# Editing a nanobody against a Dictyoglomus envelope stress response protein

The target was an Asp23/Gls24 family envelope stress response protein from Dictyoglomus.

Target sequence: MKEELSYGSVNISKEVIAIIAGIAAQEIEGVAQVGESIASFVKLVSGIPIGRGLKVELIDKDVYIKIPVYVKQNVFFPDVARDIQTHVKEVVESMTGLNVREVNVIIKGVILGKKREEEKVK

Starting nanobody, numbered sequentially along the chain: EVQLVESGGGLVQPGGSLTLSCAASGFTFSRGHMAWYRQAPGKKRELVAGIMNSGRTGYADSVKGRFTISRDNAKNSVYLQMNSLRAEDTAVYYCAAIIWSSARGSLEEYWGQGTLVTVSS

Here is the predicted structure of the unmutated complex.
Amino acid sequence: MKEELSYGSVNISKEVIAIIAGIAAQEIEGVAQVGESIASFVKLVSGIPIGRGLKVELIDKDVYIKIPVYVKQNVFFPDVARDIQTHVKEVVESMTGLNVREVNVIIKGVILGKKREEEKVK
Amino acid sequence: EVQLVESGGGLVQPGGSLTLSCAASGFTFSRGHMAWYRQAPGKKRELVAGIMNSGRTGYADSVKGRFTISRDNAKNSVYLQMNSLRAEDTAVYYCAAIIWSSARGSLEEYWGQGTLVTVSS
Repeated sequence: MKEELSYGSVNISKEVIAIIAGIAAQEIEGVAQVGESIASFVKLVSGIPIGRGLKVELIDKDVYIKIPVYVKQNVFFPDVARDIQTHVKEVVESMTGLNVREVNVIIKGVILGKKREEEKVK
Repeated sequence: EVQLVESGGGLVQPGGSLTLSCAASGFTFSRGHMAWYRQAPGKKRELVAGIMNSGRTGYADSVKGRFTISRDNAKNSVYLQMNSLRAEDTAVYYCAAIIWSSARGSLEEYWGQGTLVTVSS
């Protein structure tokens, strides 16, 4: 979407929207991972929280977002999904001024917790 | 059409060094995130090192301090400098590109054919 001003224009790319959405989704309690395999790369280099499968469509000012996630064990899936939808919509709209029409959450699976004793050794 | 071509693999003695290269084409290289993966016989493919379009890098614990990933955007190439090689480093090494597609609105992942590295006396 473009806005023309007397001293230039502002363009918001789908990639920026995807990054915002990925960060927001990762912030939700109960979310273990956003997207597929690329999430391992993101953890390794610590930067972009968007994994494969996250998709953004932008039509005029309307935004449509698909967010595949893996959730932690012992969570209620509908609550986690709703929290993701609400938070992603709020953050994207707040930062971009766009209208988020859909946030489609796909729960791909569950990631079991890892033992913390190994990490505490060193 | 995205193409990734690895080179530089070969036979090397333990403690030796090799430099792998990956020539990329078919996309705006400076915007792509690049990575090296490896797969040893009978094992799962694993991430070795990554370099973001920003230049930020990361390494698997097993290679930290021994391997260095770098990129040259002018040559559309990514490199993996492998030092202090061990028998456990024997694998087929794959170059991967992770590219944001504006048309599809998503990250897309592409792979090269691989280059064999054998560490043996």

Every structure and binding outcome here was predicted by computer rather than measured.

1. The first design carried Y59W+W100A, and my reading is that it weakened predicted binding. The binder's Trp100, in CDR3, had rested against target Lys14, Glu15, Ala18 and Ile50, while its Tyr59, in CDR2, only grazed target Leu44. The edited binder could not be placed reliably. Losing the large ring was the likelier cause, though the edits were not separated. The template, meaning the best design so far, remained the starting nanobody.

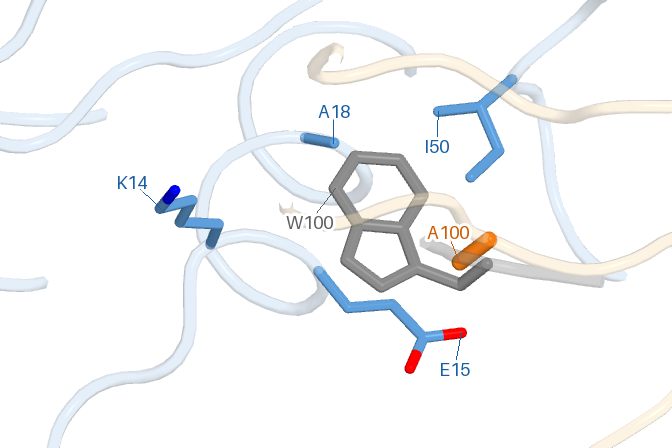
W100A laid onto the earlier pose, with the old side chain gray, the new one orange, and target Lys14, Glu15, Ala18 and Ile50 blue. In every panel, a dashed line is a polar contact in that particular model; some don't hold up in repeat predictions, and the text doesn't count them.

2. With R104K+S106D in place, the binder was expected to bind worse. In CDR3, Ser106 had leaned on target Lys55 and Arg104 had just reached it. An aspartate might have seemed a natural partner for that lysine, but no dependable pose emerged to show such a pairing. Neither edit was kept.

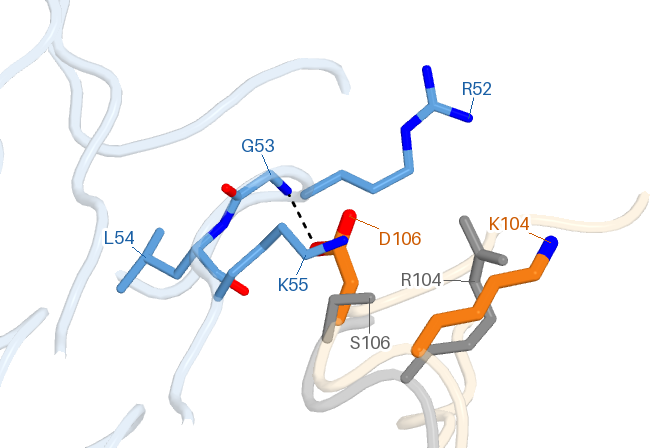
R104K+S106D with target Arg52, Gly53, Leu54 and Lys55.

3. With the template as the baseline, W100F+R104E raised predicted affinity. The binder's Phe100 covered target Lys14, Glu15, Ala18 and Ile50 as tryptophan had, and its Glu104 skimmed target Lys55 and Val56. Elsewhere, binder Arg56 lost its hydrogen bond to the backbone of target Val45, and binder Leu107 eased off target Ile50. The smaller ring may have fitted better, or an acid may have suited the nearby lysine. Both edits entered the template.

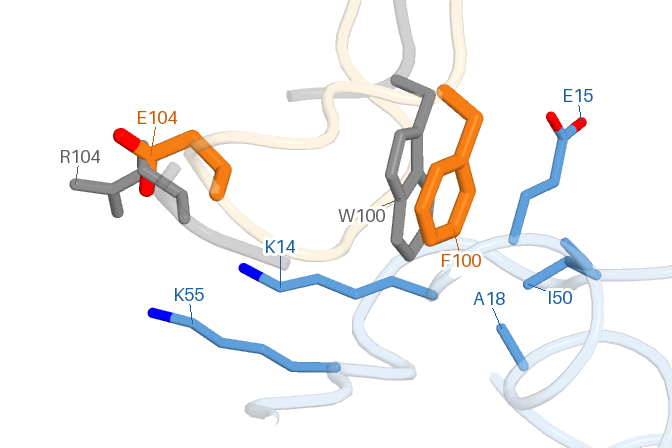
W100F+R104E with target Lys14, Glu15, Ala18, Ile50 and Lys55.

4. For T57F, the computed effect on binding was about neutral. Thr57, in CDR2, had brushed target Leu44 and Val45, and phenylalanine merely brushed Val45. The added ring apparently found little surface to bury itself against, and the template kept threonine.

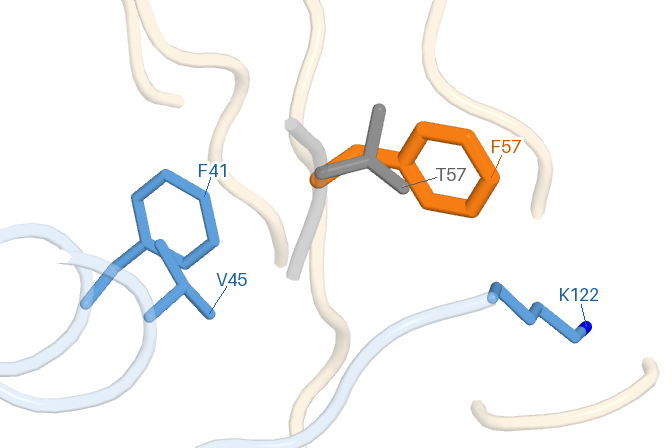
T57F with target Phe41, Val45 and Lys122.

5. My reading of F100I is that it greatly weakened predicted binding. The binder's Phe100 had lain against the target helix bearing Lys14, Glu15 and Ala18, and against target Ile50. With isoleucine, no trustworthy pose remained. Hydrophobicity alone seemed insufficient, perhaps because a branched side chain cannot offer a ring's flat face. Phe100 stayed.

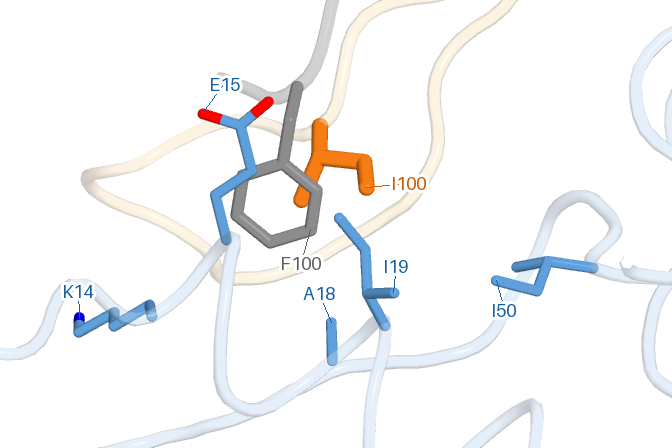
F100I with target Lys14, Glu15, Ala18, Ile19 and Ile50.

6. With G105L in place, the modelled binder bound far worse. Gly105, in CDR3, had made a backbone-to-backbone hydrogen bond with Val56 in a target strand, whereas the leucine design had no reliable placement. Glycine permits close approach and unusual backbone angles, either of which this pairing may have needed. The edit was dropped.

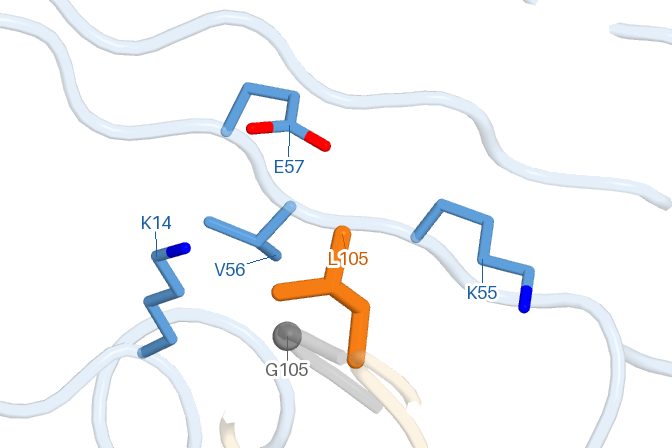
G105L with target Lys14, Lys55, Val56 and Glu57.

7. Against the template, G58R kept predicted affinity near baseline. Gly58, in CDR2, had scarcely reached target Leu44 and Val45, and arginine pressed against both. Binder Leu107 regained its packing with target Ile50, but binder Met52 came off target Phe41. Gains and losses may have cancelled, and a charged side chain was perhaps an imperfect match for this greasy patch. The template was unchanged.

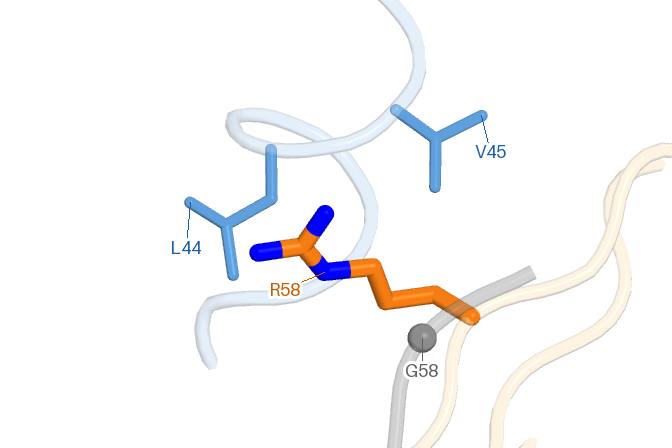
G58R with target Leu44 and Val45.

8. For G105F, the predicted effect on binding was strongly unfavorable. Where the binder's glycine had bonded to the backbone of target Val56, there was now no convincing complex. An aromatic ring fared like leucine, suggesting that bulk was unwelcome whatever its shape. Glycine remained.

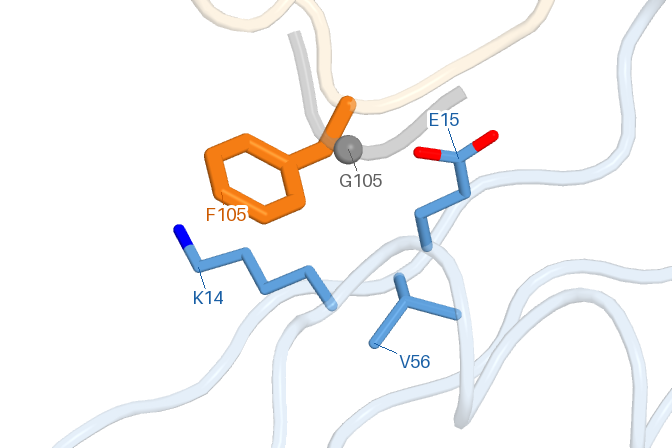
G105F with target Lys14, Glu15 and Val56.

9. I took H33F+G105M to weaken binding sharply, going by the prediction. His33, in CDR1, had sat against target Phe41 and Ile48, and binder Gly105 had paired with target Val56. The new contacts were too uncertain to read. Given the earlier designs, replacing the glycine could have explained the drop alone, so H33F could not be judged. Neither edit went forward.

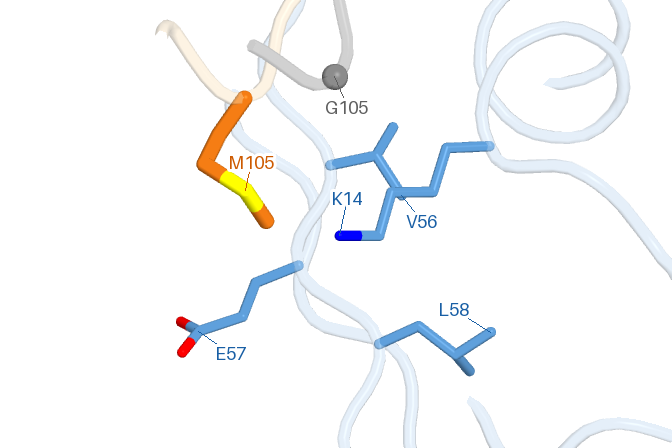
G105M with target Lys14, Val56, Glu57 and Leu58.

10. With H33L+M52W in place, the binder was predicted to bind far worse. Its His33 and its CDR2 residue Met52 had shared target Phe41 and Ile48, with the methionine also meeting target Val45 and Gly47. No credible pose survived. A rigid tryptophan may have crowded a space that flexible methionine fitted, or the histidine may have been needed. The template stood.

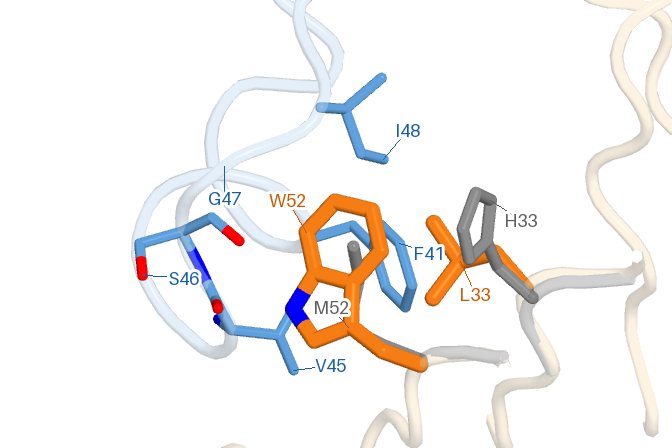
H33L+M52W laid onto the earlier pose, with target Phe41, Val45, Ser46, Gly47 and Ile48.

11. Relative to the template, G58A+S106D lowered computed affinity steeply. Binder Gly58 had lightly touched target Leu44 and Val45, and binder Ser106 had rested on target Lys55, but the new design could not be positioned with confidence. Both designs containing S106D had now lost ground, which cast suspicion on the aspartate without isolating it. The pair was discarded.

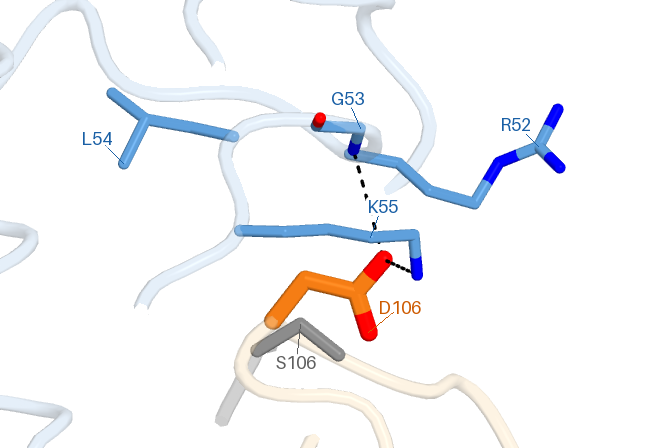
S106D with target Arg52, Gly53, Leu54 and Lys55.

12. For L107W, the modelled effect on binding was favorable. Leu107, in CDR3, had only skirted target Ile38, Ile48, Ile50 and Arg52, whereas tryptophan settled against target Ala18, Ile19 and Ile50. The broad ring probably filled hydrophobic space that leucine had left open. Binder His33 and Ile98 picked up target Val42 and Ala39, respectively, and binder Arg56 recovered its bond to target Val45. Meanwhile, binder Leu47 released target Ser40 and Leu44, and binder Met52 left target Ile48. This design became the template.

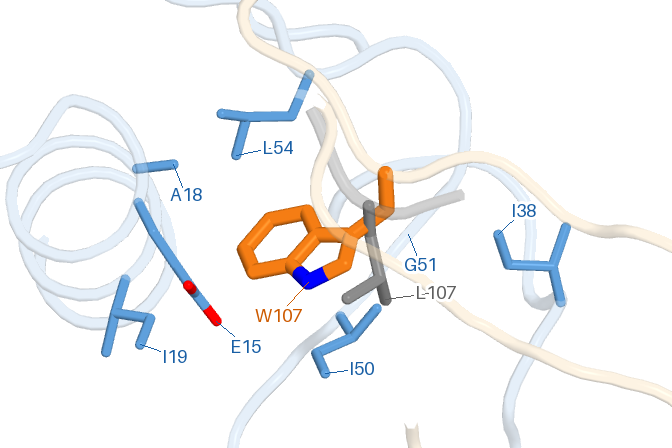
L107W with target Glu15, Ala18, Ile19, Ile38, Ile50, Gly51 and Leu54.

13. My reading of G50M+E104Q is that it weakened predicted binding. In CDR2, Met50 lay against target Phe41 and Val45, where glycine had hardly met Phe41. Binder Gln104 kept a faint contact with target Lys55 but not Val56. Binder His33 shifted from target Val42 to Ile50, binder Arg56 lost its bond to target Val45, and binder Ile98 left target Ala39. Methionine may have displaced its neighbors, although the lost charge could also have mattered. Neither edit was retained.

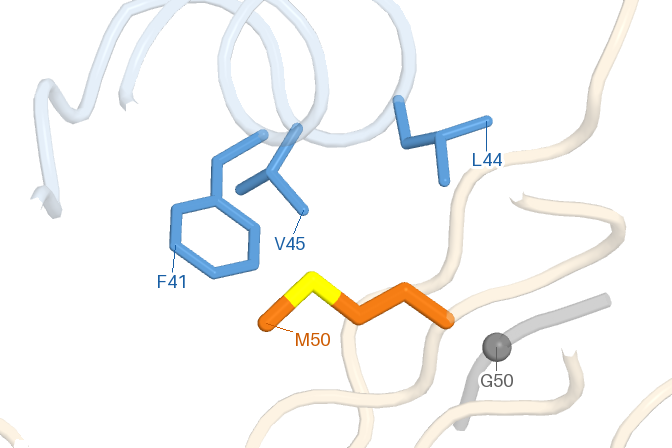
G50M with target Phe41, Leu44 and Val45.

14. With R31Y+G58F in place, the binder was expected to bind far better. In CDR1, Arg31 had formed a salt bridge with target Glu15, while tyrosine found no lasting contact. Binder Ser106 also stopped packing against target Lys55. However, binder Phe58 covered target Phe41, Leu44 and Val45, where glycine had only grazed Val45. Burying that hydrophobic helix face was a plausible explanation, though neither edit was tested alone. Both joined the template.

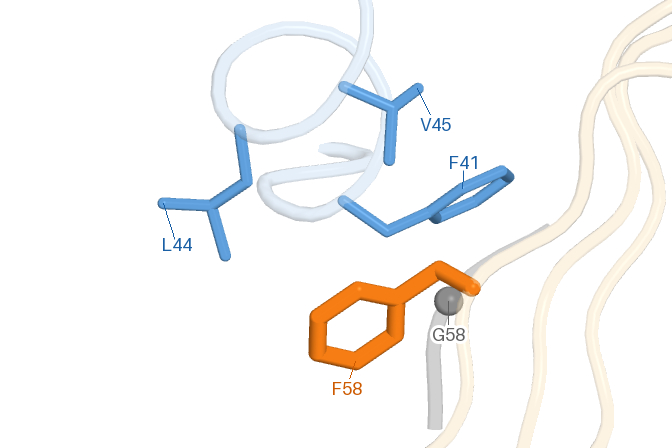
G58F with target Phe41, Leu44 and Val45.

15. With that template as the baseline, R56Q+F100N greatly lowered predicted affinity. Arg56, in CDR2, had lain against target Val45 and bonded to its backbone, while binder Phe100 had covered target Lys14, Glu15 and Ala18. The resulting pose was unreliable. A small polar amide was probably a poor substitute for the ring, and shortening the arginine may have added to the cost. Both edits were set aside.

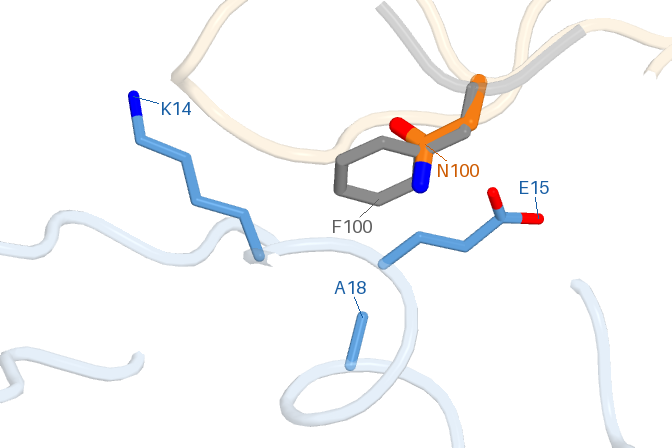
F100N laid onto the earlier pose, with target Lys14, Glu15 and Ala18.

16. For E109Q, the computed effect on binding was severely unfavorable. Glu109, in CDR3, had rested on target Ile38 and made a salt bridge with target Arg52. Glutamine preserved the size but removed the charge, and no dependable complex resulted. This pointed to the salt bridge as an anchor, and the template kept glutamate.

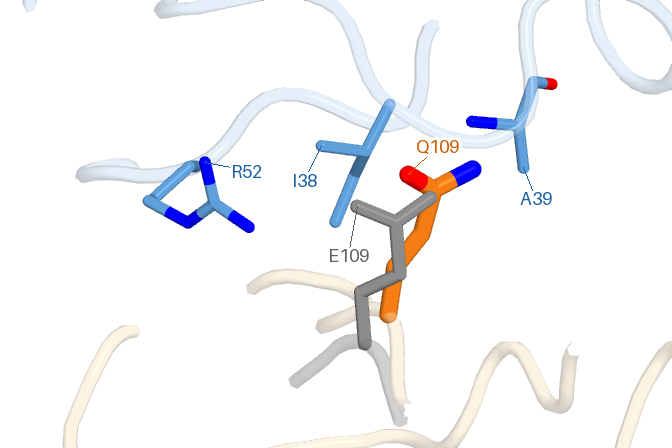
E109Q laid onto the earlier pose, with target Ile38, Ala39 and Arg52.

17. I read S102Q as leaving predicted binding about unchanged. Serine and glutamine at this CDR3 position both hydrogen-bonded to target Lys14 through their own backbone, which probably explained why the side chain mattered so little. The edit was not carried forward.

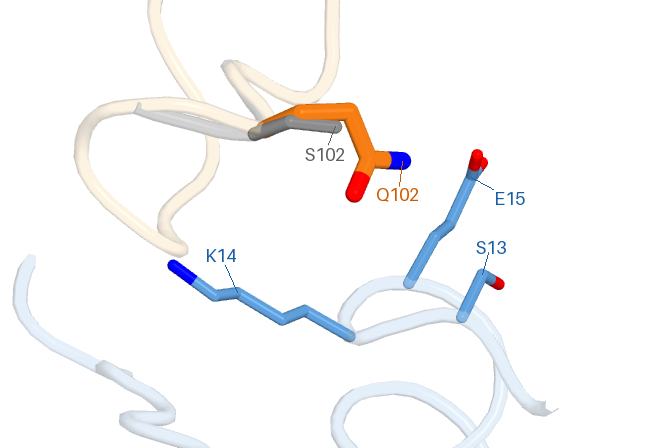
S102Q with target Ser13, Lys14 and Glu15.

18. With F100H in place, the modelled binder bound far worse. The packing of its Phe100 against target Lys14, Glu15 and Ala18 gave way to an uncertain pose. Histidine is flat and aromatic too, but smaller and more polar, so the site seemed to need hydrophobicity as well as a ring. The template was retained.

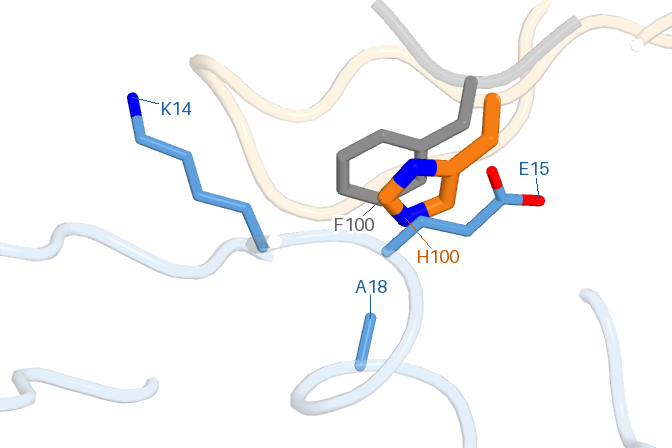
F100H laid onto the earlier pose, with target Lys14, Glu15 and Ala18.

The best overall was design 14, which carried R31Y+G58F+W100F+R104E+L107W relative to the start. Its predicted binding was far better than the starting nanobody's, and its interface was modelled with confidence.

Final sequence: EVQLVESGGGLVQPGGSLTLSCAASGFTFSYGHMAWYRQAPGKKRELVAGIMNSGRTFYADSVKGRFTISRDNAKNSVYLQMNSLRAEDTAVYYCAAIIFSSAEGSWEEYWGQGTLVTVSS

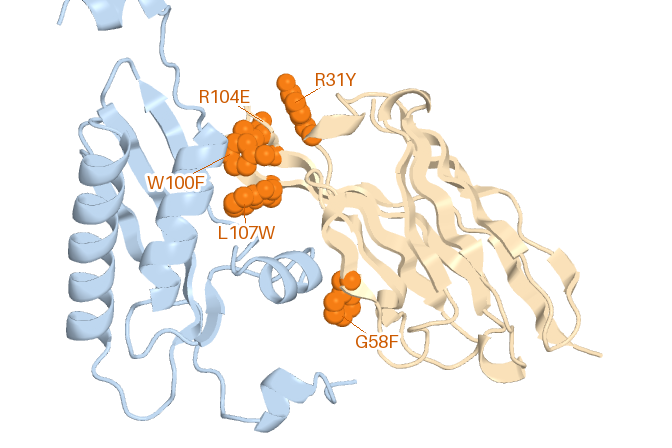
The whole final complex, with the target pale blue, the binder pale orange, and side chains that differ from the start as orange spheres.

So what did this target want from a binder? In CDR3, the predictions favored a hydrophobic ring at 100 against target Lys14, Glu15 and Ala18, and tryptophan at 107 against target Ala18, Ile19, Ile50 and Leu54. They also favored glycine at 105 for backbone pairing with target Val56, and a negative charge at 109 facing target Arg52.

Along the target helix from Phe41 to Ser46, the favored binder placed Phe58, which arrived together with Tyr31. Its His33, Ala35, Leu47 and Met52 supplied further packing, and its Arg56 bonded to the backbone of target Val45.

The predictions argued against bulk at binder position 105, branched aliphatic or polar replacements at 100, and neutralizing 109. Less certainly, since these edits came only in pairs, they disfavored Asp106, Met50 and the combination of Leu33 with Trp52 in the binder.